Side-chain substitutions in a nanobody against a Roadblock/LAMTOR2 domain protein

The target is a Roadblock/LAMTOR2 domain-containing protein from Agaricomycetes: MLMLSTLHTLLSQVLSSPNLHTAVLLTPSGELVSSASEPARPKDEVRIIVGLCGEVWQETREQGCGMVDSELGRIIVLPVDEFEDGPEQVFSEEHQPLMLLALNATDAVEWDELQSKGKALATHLAKPLSKFRELMTVPKPSPSTTAATSPAPPRP

The starting binder is a nanobody of 120 residues: EVQLVESGGGLVQPGRSLTLSCAASGFAVSDYAMGWYRQAPGKQRELVAAILFTLTLYIDSVRGRFTISRDNAKNSIYLQMNSLRPEDTALYYCARIDFSFEEPPPTVYWGQGTQVTVSS

Co-folded model of the target and the binder:
């Protein structure tokens, strides 16, 4: 089930204490959706990372991936989106992904590990999110019955 | 138990505004995809606007005029409808839309609906 609590759980599961210590999910406009970090990390640092990730994405969106070594460590920024299959998928200001996934780690975590873990999680999240986008494309007859969405008590 | 109660419908003149409200109980609206559907007489029910976390989507005919929003403290969603047109006349339903990573299609839970009529 795609729920906010599920997002937090998935972000927490990608972490590998102490070195892969922060994961965030945000919009391309910089709005935080969900985050997970090790308990010792100051919340102000997570907010700084969210802002940095938005800027990194603006600089790297045509490449489809952002990778930066910062004062806060290694950061990878990946798009979370699933369009029709096509190798020419290019993001731009007019064509943004639904969300961004960012991972923050120390330099003890190799870039290949960050990319592998990030892409696996981004791919997993993209599927239910693309179904959300698809809600707007095909109206269907309602599946509801006379009692489907009503809070009426169950009948014996 | 999932309950969705719409309110705020009515009769309005073209070009005016209305705000629809949906009070939810039995679940937190912040956790799920929520939406507004409408059904005009003789037509199929269509999704008009949806919200998931911070993401919003609209059909083309309402983009720029309608705004979906959520108030987590009141456990409610809203549809602000501006510049109303006669073709917006419909029964409007609040919905919770359950997505799964594994099982398509999504399950939809409906309210009873609130009537919006736009006429001179």
């Amino acid at each position: 089930m795609l729920m906010l609590s599920t997002l937090h759980t998935l972000l927490s599961q990608v972490l590998s204490s102490p070195n892969l210590h922060t994961a965030v999910l945000l919009t391309p406009s910089g709005e935080l959706v969900s985050s997970a970090s090790e308990p010792a990390r100051p919340k102000d640092e997570v907010r700084i990372i969210v802002g940095l990730c938005g800027e990194v994405w603006q600089e790297t969106r045509e490449q489809g991936c952002g990778m930066v070594d910062s004062e806060l460590g290694r950061i990878i920024v990946l798009p979370v989106d699933e369009f029709e299959d096509g190798p020419e998928q290019v993001f731009s200001e007019e064509h943004q992904p639904l969300m961004l996934l960012a991972l923050n780690a120390t330099d003890a975590v190799e870039w290949d590990e960050l990319q592998s873990k990030g892409k696996a999680l981004a791919t997993h999240l993209a599927k239910p999110l693309s179904k959300f986008r698809e809600l707007m494309t095909v109206p269907k007859p309602s599946p509801s019955t006379t009692a489907a969405t009503s809070p009426a008590p169950p009948r014996p | 138990e999932v309950q969705l109660v719409e309110s705020g419908g009515g009769l309005v003149q073209p070009g005016r505004s209305l705000t629809l409200s949906c009070a939810a109980s039995g679940f937190a609206v912040s956790d799920y995809a929520m939406g507004w559907y409408r059904q005009a007489p003789g037509k199929q029910r269509e999704l008009v606007a949806a919200i998931l976390f911070t993401l919003t989507l609209y059909i083309d005919s309402v983009r720029g005029r309608f705004t979906i929003s959520r108030d987590n403290a009141k456990n409610s969603i809203y549809l602000q409808m501006n510049s109303l047109r006669p073709e917006d006349t419909a029964l409007y339903y609040c919905a919770r839309i359950d997505f799964s990573f594994e099982e398509p299609p999504p399950t939809v839970y409906w309210g009873q609906g609130t009537q919006v009529t736009v006429s001179s």

The site is largely hydrophobic. Binder CDR1 and CDR3 meet the target's N-terminal segment, Met1 to Leu4, and CDR3 extends to a helical stretch between target His124 and Met136. CDR2 lies against target Phe132 in that stretch and the strand residues Val33, Leu98 and Met99. Numbering is sequential along each chain and follows no antibody scheme.

All structures and effects on binding are computed rather than measured. Each variant is built on, and compared with, the best design so far, called the template.

Introducing p.Tyr58Val gives no appreciable shift in predicted binding. This CDR2 position only grazes target Met136 with either side chain, so the aromatic ring appears to add little. The template is unchanged.

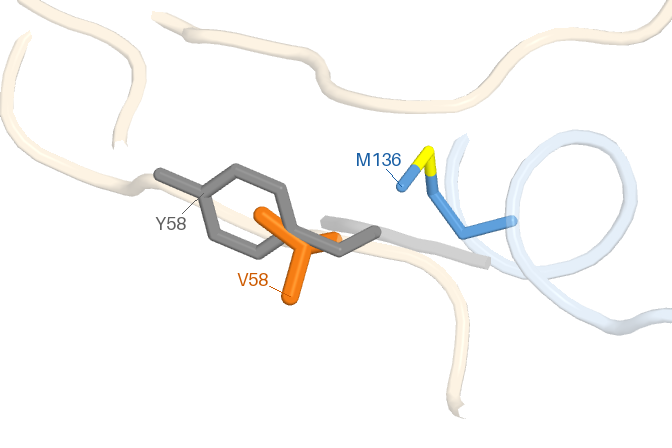
The p.Tyr58Val substitution beside target Met136, with the old side chain gray, the new one orange and the target blue. Dashes in these pictures mark polar contacts in a single prediction; the description keeps to bonds found in a majority of the models.

Applied to the template, p.Asp31Glu is predicted to favor binding. In CDR1, Asp31 rests on target Leu4, and their backbones share a hydrogen bond. Glutamate keeps these contacts and adds hydrogen bonds to the backbone of target Leu4 and Ser5 and to the Ser5 side chain. Its extra methylene probably brings the carboxylate within reach of the start of this helix, where backbone amides often lack partners. This variant becomes the template.

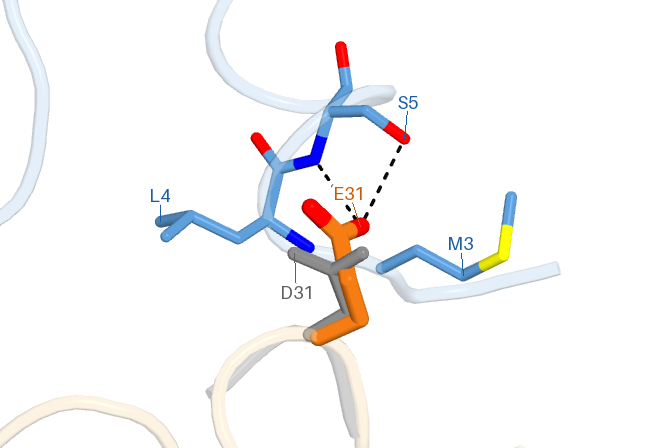
The p.Asp31Glu substitution with target Met3, Leu4 and Ser5.

The p.Ala33Trp substitution greatly reduces modelled affinity. Ala33 of CDR1 has no persistent target contact, whereas tryptophan reaches target Leu2 and Leu129. The binder shifts, however, and its Glu31 loses two of the added hydrogen bonds. The indole seems too bulky for the existing fit and is not kept.

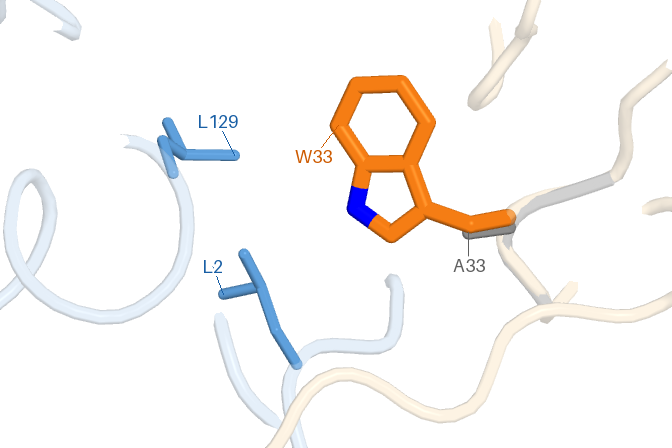
The p.Ala33Trp substitution near target Leu2 and Leu129, with the old binder laid onto the new pose.

The binder with p.Ala50Met + p.Phe99Ile is a stronger predicted hit than the template. In CDR2, methionine extends alanine's contact with target Phe132 to Leu135 and Met136. In CDR3, isoleucine preserves the backbone hydrogen bond to target Leu2 and the packing against Leu2, Lys131 and Phe132, while trading Leu135 for Pro128. The pose shifts, and binder Thr54 gains a hydrogen bond to the backbone of target Leu32. Redistributing hydrophobic bulk may seat the binder better, though neither substitution is tested alone. Both are carried forward.

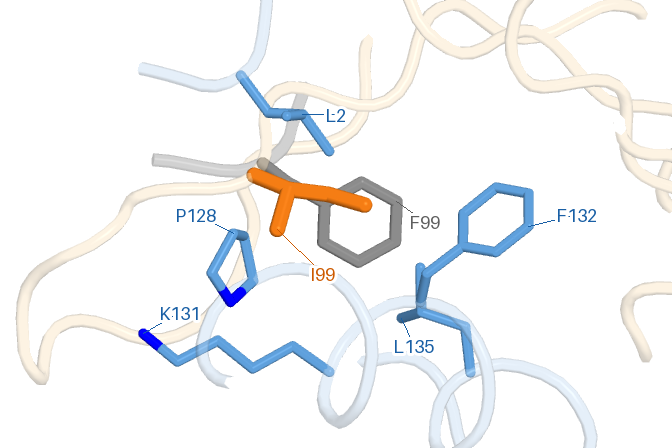
The p.Phe99Ile substitution with target Leu2, Pro128, Lys131, Phe132 and Leu135.

Swapped into the template, p.Phe101Glu + p.Pro104Asp severely impairs computed binding. Phe101 of CDR3 nestles among target Met1, Leu2, Thr6, Leu10, His124, Leu125 and Pro128; glutamate, in a shifted pose, meets only Lys127 and Pro128. Binder residues 102 and 104 also lose their backbone hydrogen bonds to target Lys131. A charge is plausibly a poor replacement for a ring in this mostly nonpolar pocket, although the pair leaves the cause unresolved. Neither is retained.

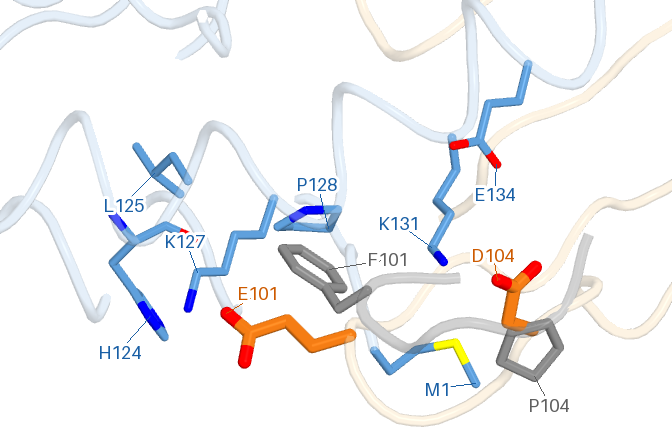
The p.Phe101Glu + p.Pro104Asp pair with target residues including His124, Lys127, Pro128 and Lys131.

Introducing p.Leu52Val + p.Leu55Trp leaves predicted binding about level. In CDR2, the shorter Val52 gives up target Leu2 and Met99 but keeps Phe132. Trp55 retains leucine's contacts with target Leu98 and Met99 and exchanges Thr27 for Phe132. Either both positions tolerate hydrophobic groups of different sizes or the two effects cancel. The template stands.

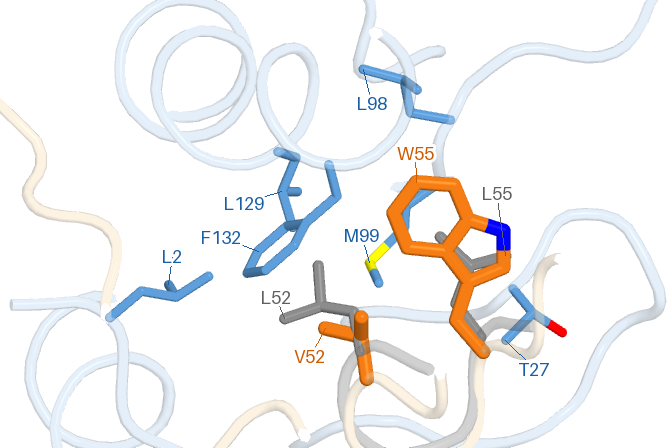
The p.Leu52Val + p.Leu55Trp pair with target residues including Leu2, Leu98, Met99 and Phe132.

Applied to the template, p.Val108Ser strongly disfavors modelled binding. Val108 of CDR3 makes no consistent contact with the target, yet the serine variant cannot be placed reliably on it. The contacts do not explain this; valine may help support the loop's shape. It stays in the template.

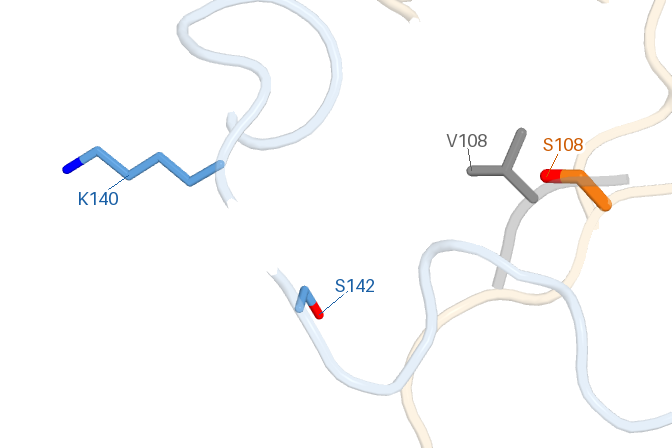
The p.Val108Ser substitution with target Lys140 and Ser142.

The p.Pro106Ala + p.Tyr109Phe pair is essentially neutral with respect to predicted affinity. Within CDR3, alanine lies against target Leu135 as proline does, and neither aromatic residue at 109 steadily engages the target. The preserved contact is consistent with the outcome, and the pair is not adopted.

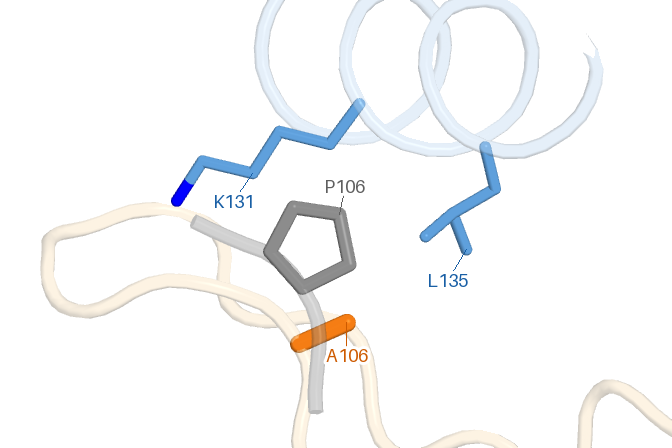
The p.Pro106Ala substitution with target Lys131 and Leu135.

The binder with p.Ile51Phe + p.Leu55Thr is expected to be a far weaker hit than the template. CDR2 position 51 loses its marginal contact with target Phe132. Where Leu55 covers target Thr27, Leu98 and Met99, threonine merely brushes Thr27, and the binder moves. Uncovering the hydrophobic strand patch is a likely cost, but the larger residue at 51 may also distort the loop. Both are set aside.

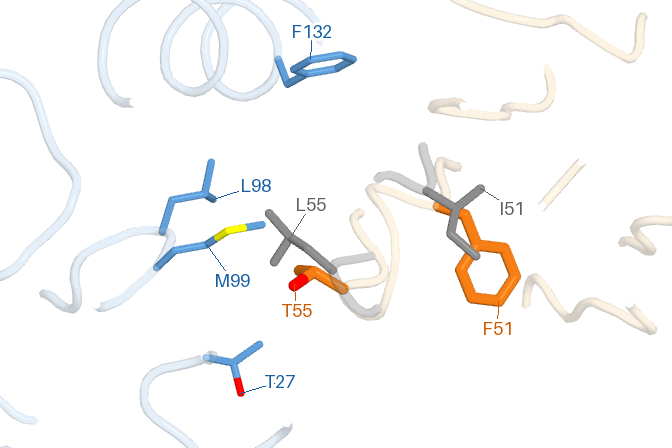
The p.Ile51Phe + p.Leu55Thr pair with target Thr27, Leu98, Met99 and Phe132.

Swapped into the template, p.Leu57Phe + p.Phe101Met impairs predicted binding. Binder residue 57 keeps target Leu98 but exchanges Phe132 for Met136. Met101 remains at the pocket without reaching target Thr6, Leu10 or Leu125, and in the altered pose binder Thr54 loses its hydrogen bond. Incomplete filling of the pocket is a reasonable explanation, though Phe57 may contribute. The template is retained.

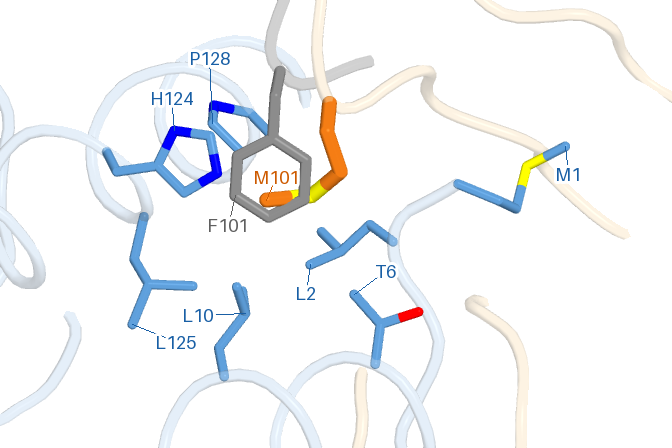
The p.Phe101Met substitution with target Met1, Leu2, Thr6, Leu10, His124, Leu125 and Pro128.

Introducing p.Thr54Gly brings a decline in computed binding. Thr54 of CDR2 sits against target Leu32 and hydrogen bonds to its backbone, while glycine only skims target Thr27 and Glu31. The lost contacts, perhaps with greater loop flexibility, could account for the decline. Threonine is kept.

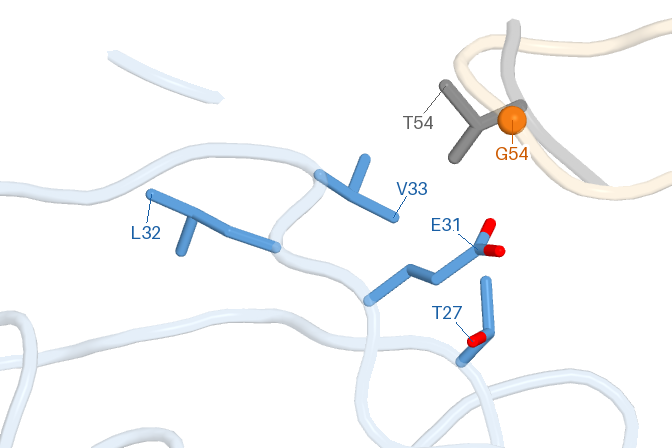
The p.Thr54Gly substitution with target Thr27, Glu31, Leu32 and Val33.

Applied to the template, p.Glu102Asp + p.Pro104Asp is predicted to be roughly binding-neutral. Despite a shift in pose, both CDR3 positions still hydrogen bond to target Lys131 through their backbones, which may be why their side chains matter little. Tolerance of Asp104 here points to the loss of Phe101 as the main liability in p.Phe101Glu + p.Pro104Asp. The template does not change.

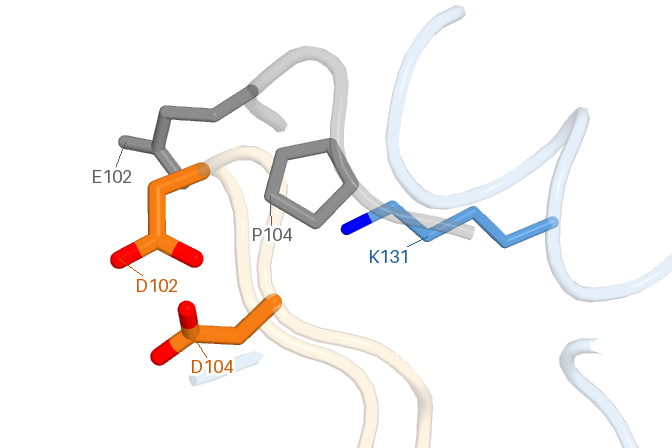
The p.Glu102Asp + p.Pro104Asp pair with target Lys131.

The p.Asp98Glu substitution is about neutral for modelled affinity. The pose adjusts, but either acidic residue at this CDR3 position rests against target Met1. The added length finds no new partner here, and Asp98 remains.

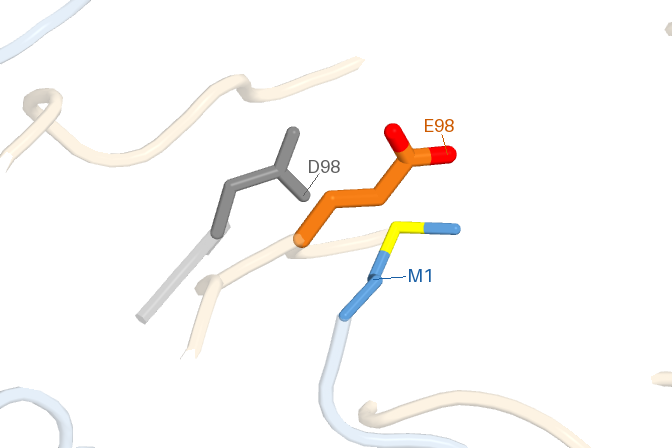
The p.Asp98Glu substitution with target Met1.

The binder with p.Met50Ala + p.Leu52Val is a stronger predicted hit than the template. Both smaller CDR2 residues keep target Phe132, while position 50 releases Leu135 and Met136 and position 52 releases Leu2 and Met99. Binder Glu31 gains packing against target Met3, Leu4 and Ser5, though it loses one hydrogen bond to the Leu4 backbone. Less bulk may let the binder settle more comfortably, but the credit belongs to the pair. The return to alanine also suggests that Met50 is dispensable in the company of Val52 and Ile99. This variant becomes the template.

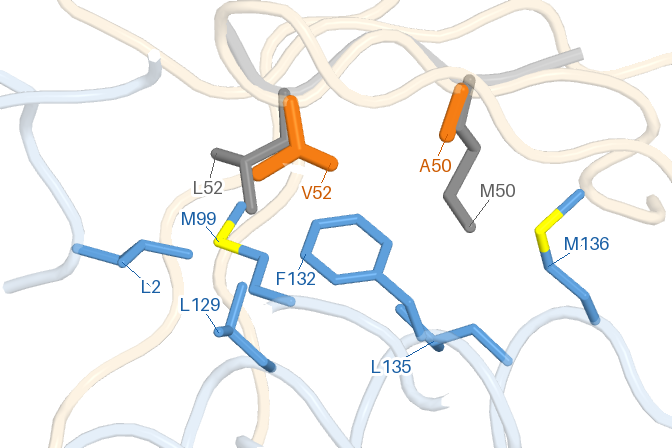
The p.Met50Ala + p.Leu52Val pair with target residues including Leu2, Met99, Phe132, Leu135 and Met136.

Swapped into the template, p.Tyr58Leu + p.Ser100Lys does not appreciably alter predicted binding. Before and after, binder residue 58 has only glancing contact with target Met136, as does CDR3 residue 100 with target Met1 and Pro128. Both appear peripheral, and neither substitution is kept.

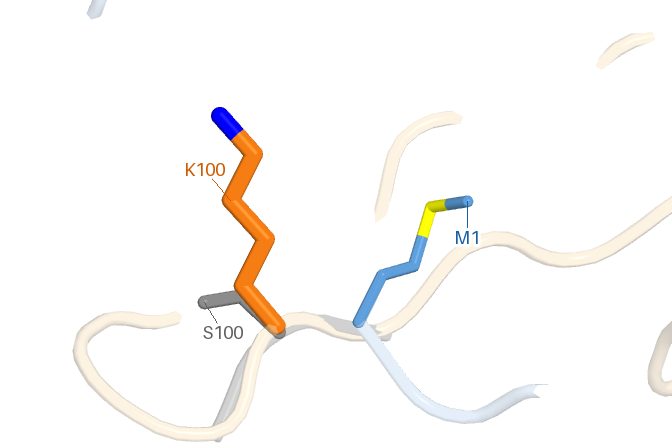
The p.Ser100Lys substitution near target Met1, with the old binder laid onto the new pose.

The best design overall carries p.Asp31Glu + p.Leu52Val + p.Phe99Ile. Its interface is modelled with confidence, and its predicted binding is far better than that of the starting nanobody.

Its sequence is: EVQLVESGGGLVQPGRSLTLSCAASGFAVSEYAMGWYRQAPGKQRELVAAIVFTLTLYIDSVRGRFTISRDNAKNSIYLQMNSLRPEDTALYYCARIDISFEEPPPTVYWGQGTQVTVSS

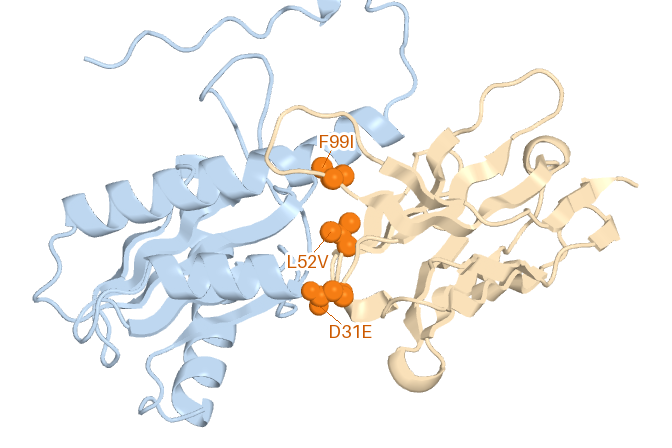
The final complex, with the target pale blue, the binder pale orange and the side chains that differ from the start as orange spheres.

For this target, the predictions favor a fitted hydrophobic surface edged with hydrogen bonds. Binder position 101 is best served, among the residues tried, by phenylalanine, which spans the pocket from target Leu2 and Leu10 to His124 and Pro128. Around target Phe132, the preferred combination is compact and aliphatic: binder Ala50, Val52 and Ile99. A sizeable hydrophobic residue at binder position 55 suits target Leu98 and Met99. Binder Phe53 and Leu47 add further packing, although neither is varied.

The favored polar contacts come from binder Glu31, long enough to reach target Ser5, and Thr54, which bonds to the backbone of target Leu32. Binder residues 31 and 99 also pair their backbones with target Leu4 and Leu2, respectively. Binder positions 58, 98, 100, 102, 104, 106 and 109 each accept a substitution with little computed effect. The predictions argue against tryptophan at 33, glycine at 54 and serine at 108 and, on the evidence of paired substitutions only, against giving up the ring at 101 or combining a bulkier residue at 51 with a small polar one at 55.